# Single-residue edits to a nanobody against a Xanthomonas DUF6984 protein

The target was a DUF6984 family protein from Xanthomonas campestris, possibly a single domain of it. Its binding site consisted of strands bearing charged, aromatic and aliphatic side chains, together with neighbouring loops.

Target sequence: MNMRALYEFEKNLIDRVAESISGEAGVQLRLDARAASAVDCYSDYSKVSFIIDGYERPLYRGQRQFPAEIRAFDSDEEELTLNLYGDSNGRLFELEVIRWGGGQVISPRWDSLSIF

Starting nanobody sequence: EVQLVESGGGLVQPGGSLRLSCAASGFTFSDGTMAWFRQAPGKEREGVSGIRLNSGITYYADSVKGRFTISSDNAKNTVYLQMNSLRPEDTAVYYCARREAGESISLNEQHMDYWGKGTLVTVSS

All structures and binding effects described here were predicted by computation, and none was measured in a laboratory. Residues are numbered sequentially along each chain, not by an antibody scheme.

In the starting complex, the binder's CDR3 lay against target strand residues K47, E94, E96 and I98 and loop residue Q63. Binder Y59, in CDR2, met target Q65, N83 and W100, while the framework reached target E69, R71 and W100. At each step, a script made one edit to the template, meaning the best design so far.

## Step 1: S106H

With S106H, in CDR3, predicted binding was greatly weakened relative to the template. The serine had formed a hydrogen bond with target E96. The variant could not be placed reliably on the target, so the histidine's contacts were unknown. Its ring may have been too large for a position where a small hydroxyl met the carboxylate. The template kept S106.

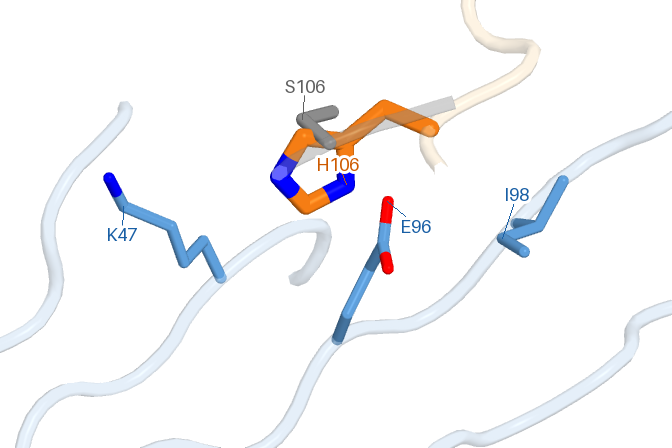
S106H laid onto the template's pose, with the old side chain in gray, the new one in orange and target K47, E96 and I98 in blue. Dashes in these pictures mark polar contacts in a single prediction; the discussion ignores those that don't recur across predictions.

## Step 2: G102T

The G102T form of the binder was predicted to grip the target more tightly. This CDR3 position made little contact in either form: glycine grazed target Q63, and threonine grazed target Y60.

Elsewhere, binder I105 gained contact with target Y85, and binder H111 with target K47. Binder Y59 and S104 lost their packing against target N83 and K47, respectively, and binder R99 lost its hydrogen bond to target Y42. Threonine restricts the backbone more than glycine does, so the benefit may have come from a change in loop shape. G102T was carried forward.

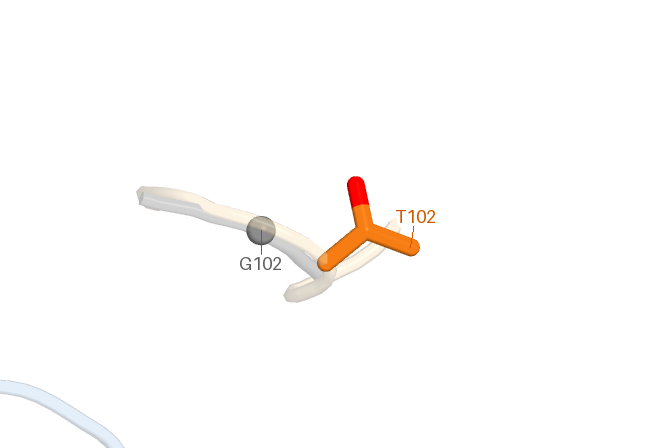
G102T in close-up, with no target residue near enough to be drawn.

## Step 3: S104D

Modelled binding after S104D, in CDR3, was far worse than that of the template. The serine had been hydrogen-bonded to target K47. Aspartate rested against that lysine without forming a salt bridge and bonded to target Y42 instead. Binder Y59 regained target N83, but binder I105 and H111 lost packing against target Y85 and S46. The carboxylate apparently could not reproduce the hydroxyl's geometry, even beside a positive charge. The edit was discarded.

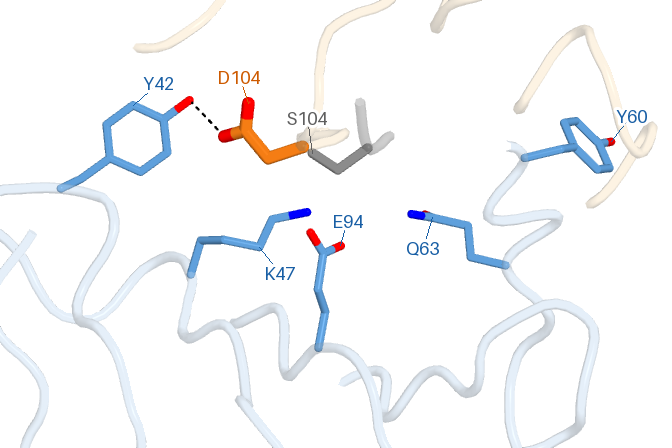
S104D with target Y42, K47, Y60, Q63 and E94.

## Step 4: S104L

For S104L, the computed consequence for complex formation was a large loss. Leucine lay against target C41 and K47, but its side chain could not replace the hydrogen bond to K47. Binder R52 gained contact with target Y85, and binder R99 bonded to target Y42 and moved away from the like charge of K47. However, binder I105 and H111 again lost packing against target Y85 and S46, suggesting that a larger residue here displaced other parts of the loop. The template kept S104.

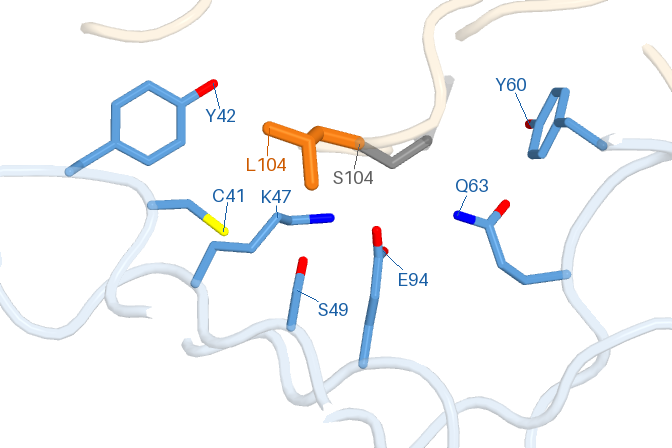
S104L among target residues including C41, Y42, K47 and E94.

## Step 5: L107F

With L107F, in CDR3, predicted binding improved relative to the template. Both residues made a backbone hydrogen bond to target E96 and lay against target I98. Binder Y59 regained contact with target N83, while binder E109 lost a hydrogen bond to the backbone of target G103. The unchanged partners at position 107 did not explain the gain, although a flat aromatic ring may have covered the nonpolar surface around I98 more fully. L107F joined the template.

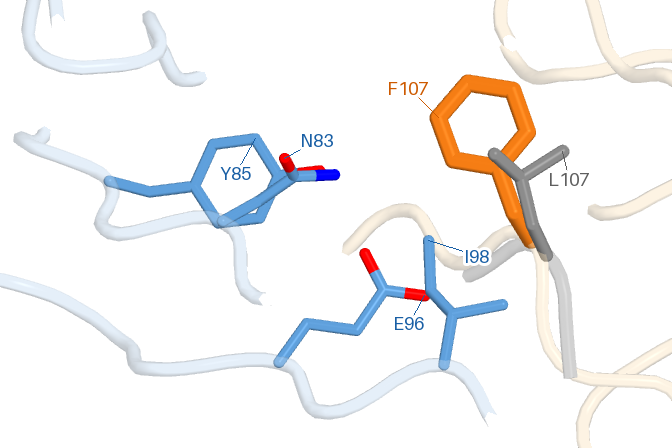
L107F with target N83, Y85, E96 and I98.

## Step 6: I105T

The I105T form was predicted to hold the target far less tightly. This CDR3 isoleucine had rested against target Q63 and Y85 while its backbone bonded to target K47 and Q63. Threonine kept the backbone bonds and the Q63 packing, and added a hydrogen bond to Q63. It no longer reached Y85, however, and binder S104 lost its bond to target E94. The added polar contact seemed a poor exchange for nonpolar contact with the tyrosine. The edit was dropped.

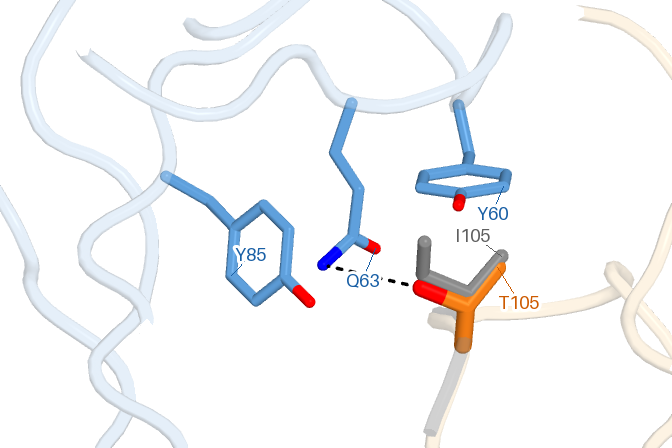
I105T with target Y60, Q63 and Y85.

## Step 7: I105L

Computed binding after I105L was worse than that of the template. Leucine preserved the backbone bonds and the contact with target Q63, but it too lost target Y85. Because leucine matches isoleucine in size and differs in branching, shape probably mattered here as well as hydrophobicity. Its nonpolar character may explain why it cost less than threonine. The template kept I105.

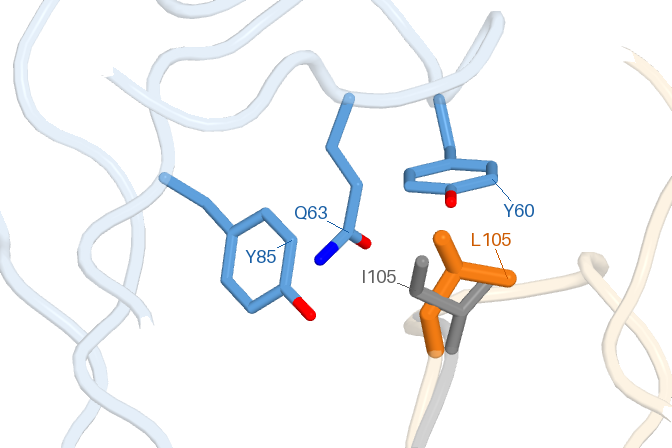
I105L with target Y60, Q63 and Y85.

## Step 8: N54D

The predicted effect of N54D, in CDR2, on complex formation was a gain. Neither asparagine nor aspartate touched the target consistently. Elsewhere, binder Y59 gained packing against target Q65, and binder E109 recovered its bond to the backbone of target G103. An indirect effect of charge or CDR2 conformation was possible, but no direct contact accounted for the result. N54D was carried forward.

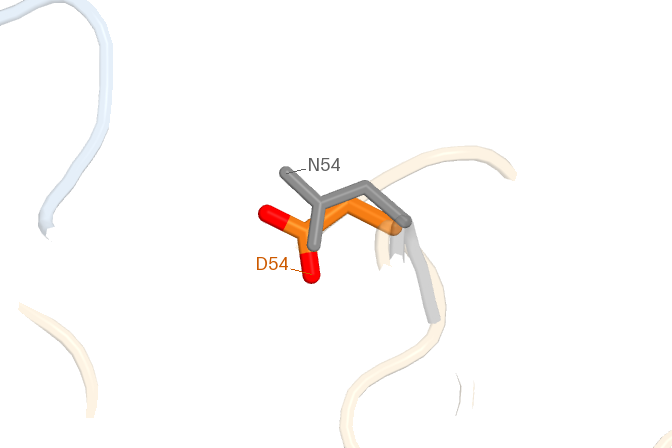
N54D in close-up, with no target residue near enough to be drawn.

## Step 9: I57Q

With I57Q, in CDR2, predicted binding was essentially unchanged relative to the template. Isoleucine had made no lasting contact with the target, whereas glutamine formed a hydrogen bond to target Q65. Both amides can also bond to water, so pairing them may have brought little net benefit. The edit was not adopted.

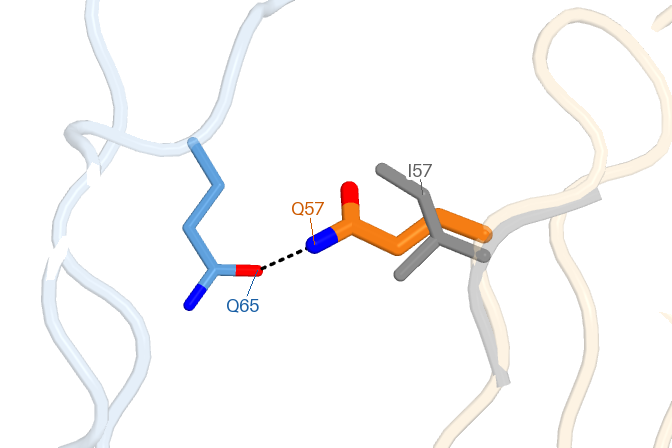
I57Q with target Q65.

## Step 10: E103D

The E103D form was expected to grip the target about as tightly as the template. Both acids at this CDR3 position only brushed target Y60 and F93. Shortening the side chain while keeping its charge presumably disturbed little at such a lightly engaged position. The template kept E103.

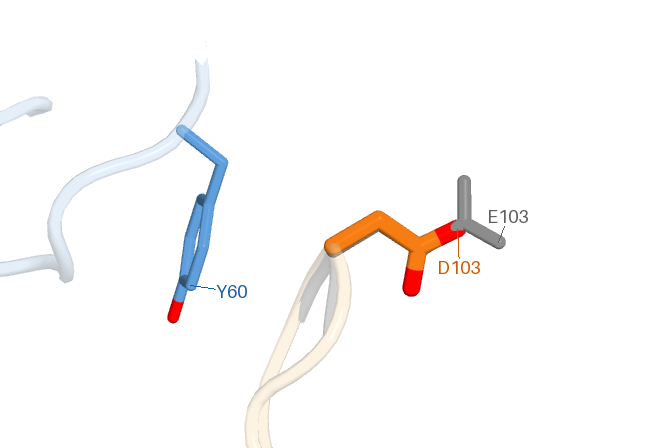
E103D with target Y60.

## Step 11: F107I

Modelled binding after F107I was much worse than that of the template. Isoleucine retained the backbone bond to target E96 and the contact with target I98, and it also touched target W100. Binder Y59 lost its packing against target Q65. These changes did not fully explain the size of the loss. Since phenylalanine had also outperformed leucine, a broad ring appeared to fit this surface better than a branched aliphatic chain. F107 stayed.

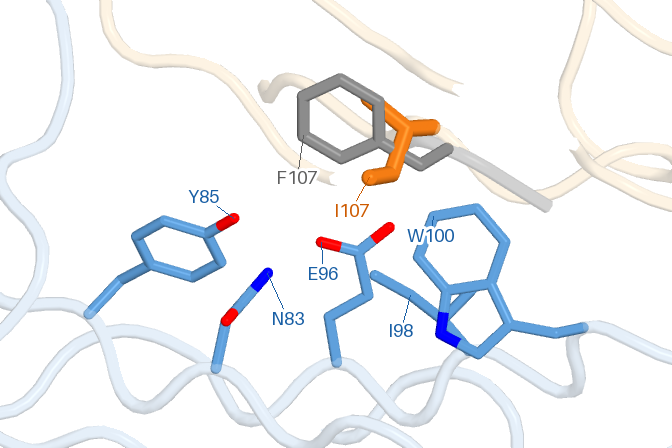
F107I with target N83, Y85, E96, I98 and W100.

## Step 12: A101T

For A101T, in CDR3, the computed result was a loss in complex formation. Alanine had only skimmed target Y60, and threonine formed a hydrogen bond with it. At the same time, binder Y59 lost packing against target Q65 and N83. Accommodating the larger residue may have shifted the binder at the expense of those CDR2 contacts. The edit was discarded.

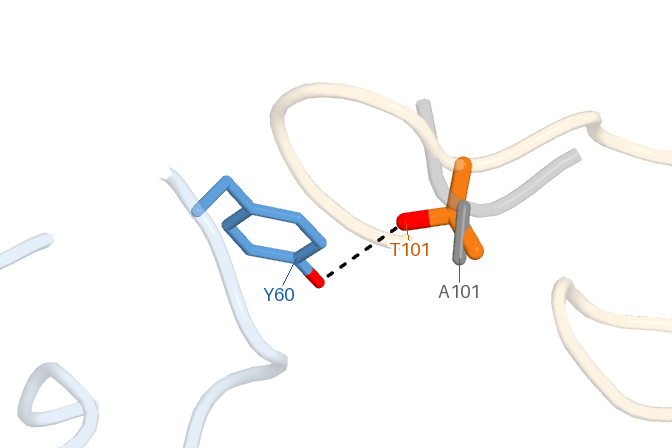
A101T with target Y60.

## Step 13: I105S

With I105S, predicted binding was sharply weakened relative to the template. Serine kept the backbone bonds to target K47 and Q63 and added a hydrogen bond to Q63, but it gave up packing against both Q63 and Y85. Binder E109 also lost its bond to the backbone of target G103. As with threonine, a hydroxyl seemed unable to make up for lost nonpolar bulk. The template kept I105.

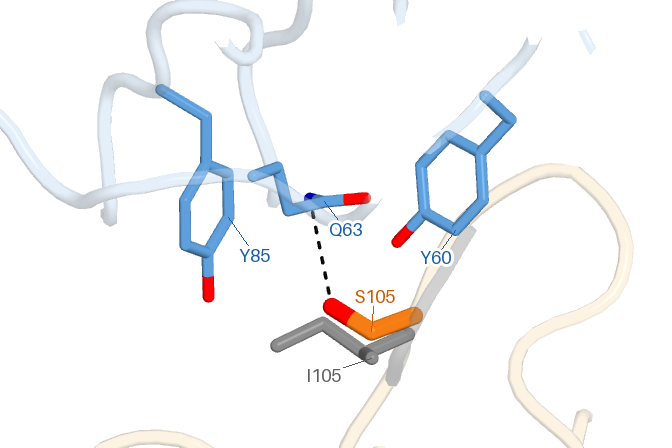
I105S with target Y60, Q63 and Y85.

## Step 14: S104R

The S104R form was predicted to grip the target less tightly. In this template, the serine was hydrogen-bonded to target K47 and E94. Arginine lay against target F93 and E94 and formed a salt bridge with E94, but made no bond to K47. Binder H111 lost its hydrogen bond to target S46, and binder R99 no longer sat near target K47. The salt bridge may have partly offset the extra bulk, as the penalty was smaller than with aspartate or leucine. The edit was dropped.

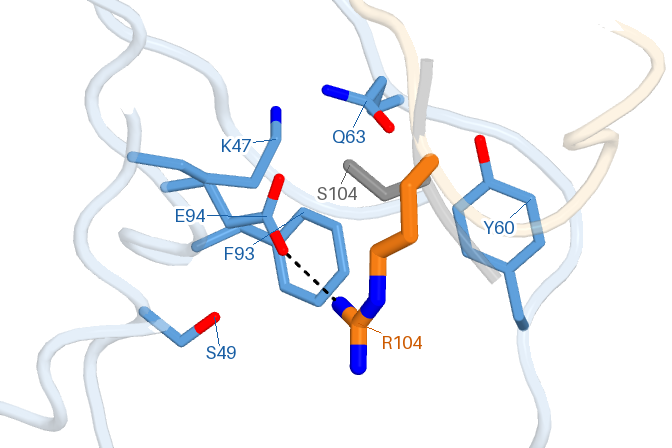
S104R among target residues including K47, F93 and E94.

## Step 15: S104W

Computed binding after S104W was far worse than that of the template. Tryptophan pressed against target K47 and E94 without hydrogen-bonding to either. The adjacent binder I105 lost its backbone bond to target K47 and its contact with target Y85, and binder E109 lost its bond to the backbone of target G103. The indole probably pushed this stretch of CDR3 out of position. The template kept S104.

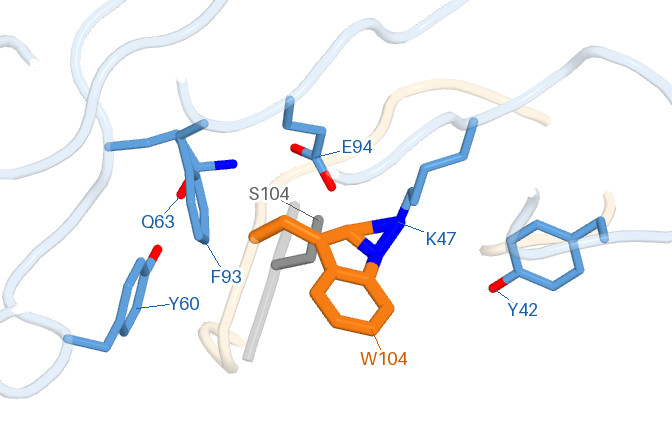
S104W among target residues including Y42, K47, F93 and E94.

## The resulting design

The best design combined G102T, L107F and N54D. It was predicted to bind far better than the starting nanobody, and its interface was modelled with confidence.

Final sequence: EVQLVESGGGLVQPGGSLRLSCAASGFTFSDGTMAWFRQAPGKEREGVSGIRLDSGITYYADSVKGRFTISSDNAKNTVYLQMNSLRPEDTAVYYCARREATESISFNEQHMDYWGKGTLVTVSS

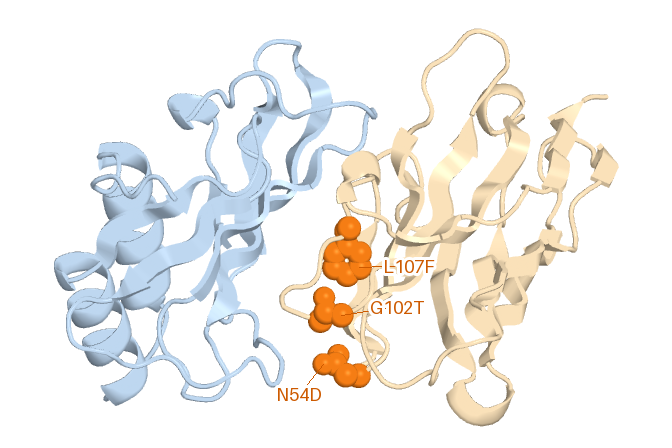
The whole final complex, with the target in pale blue, the binder in pale orange and the side chains changed by N54D, G102T and L107F as orange spheres.

## What the predictions favored

The modelled interface centred on binder residues 104 to 108 in CDR3. The predictions favored a small hydroxyl at 104 for target K47 and E94, isoleucine at 105 for target Q63 and Y85, serine over histidine at 106 for target E96, and an aromatic ring at 107 against target I98. Binder N108 bonded to the backbone of target V97 and R99. Around this core, binder H111 met target Y42 and S46, binder Y59 met target Q65, N83 and W100, and framework residues G47 and D62 bonded to target W100 and R71. N108 and these surrounding residues were never edited, so their preferences remained untested.

Away from close contact, the predictions favored threonine over glycine at binder position 102 and aspartate over asparagine at 54, and were indifferent to the edits tried at 57 and 103. They disfavored larger side chains at 104 and 106, polar or differently branched ones at 105, and the aliphatic ones tried at 107. An added hydrogen bond or salt bridge was not enough to improve predicted binding when it came at the cost of existing contacts.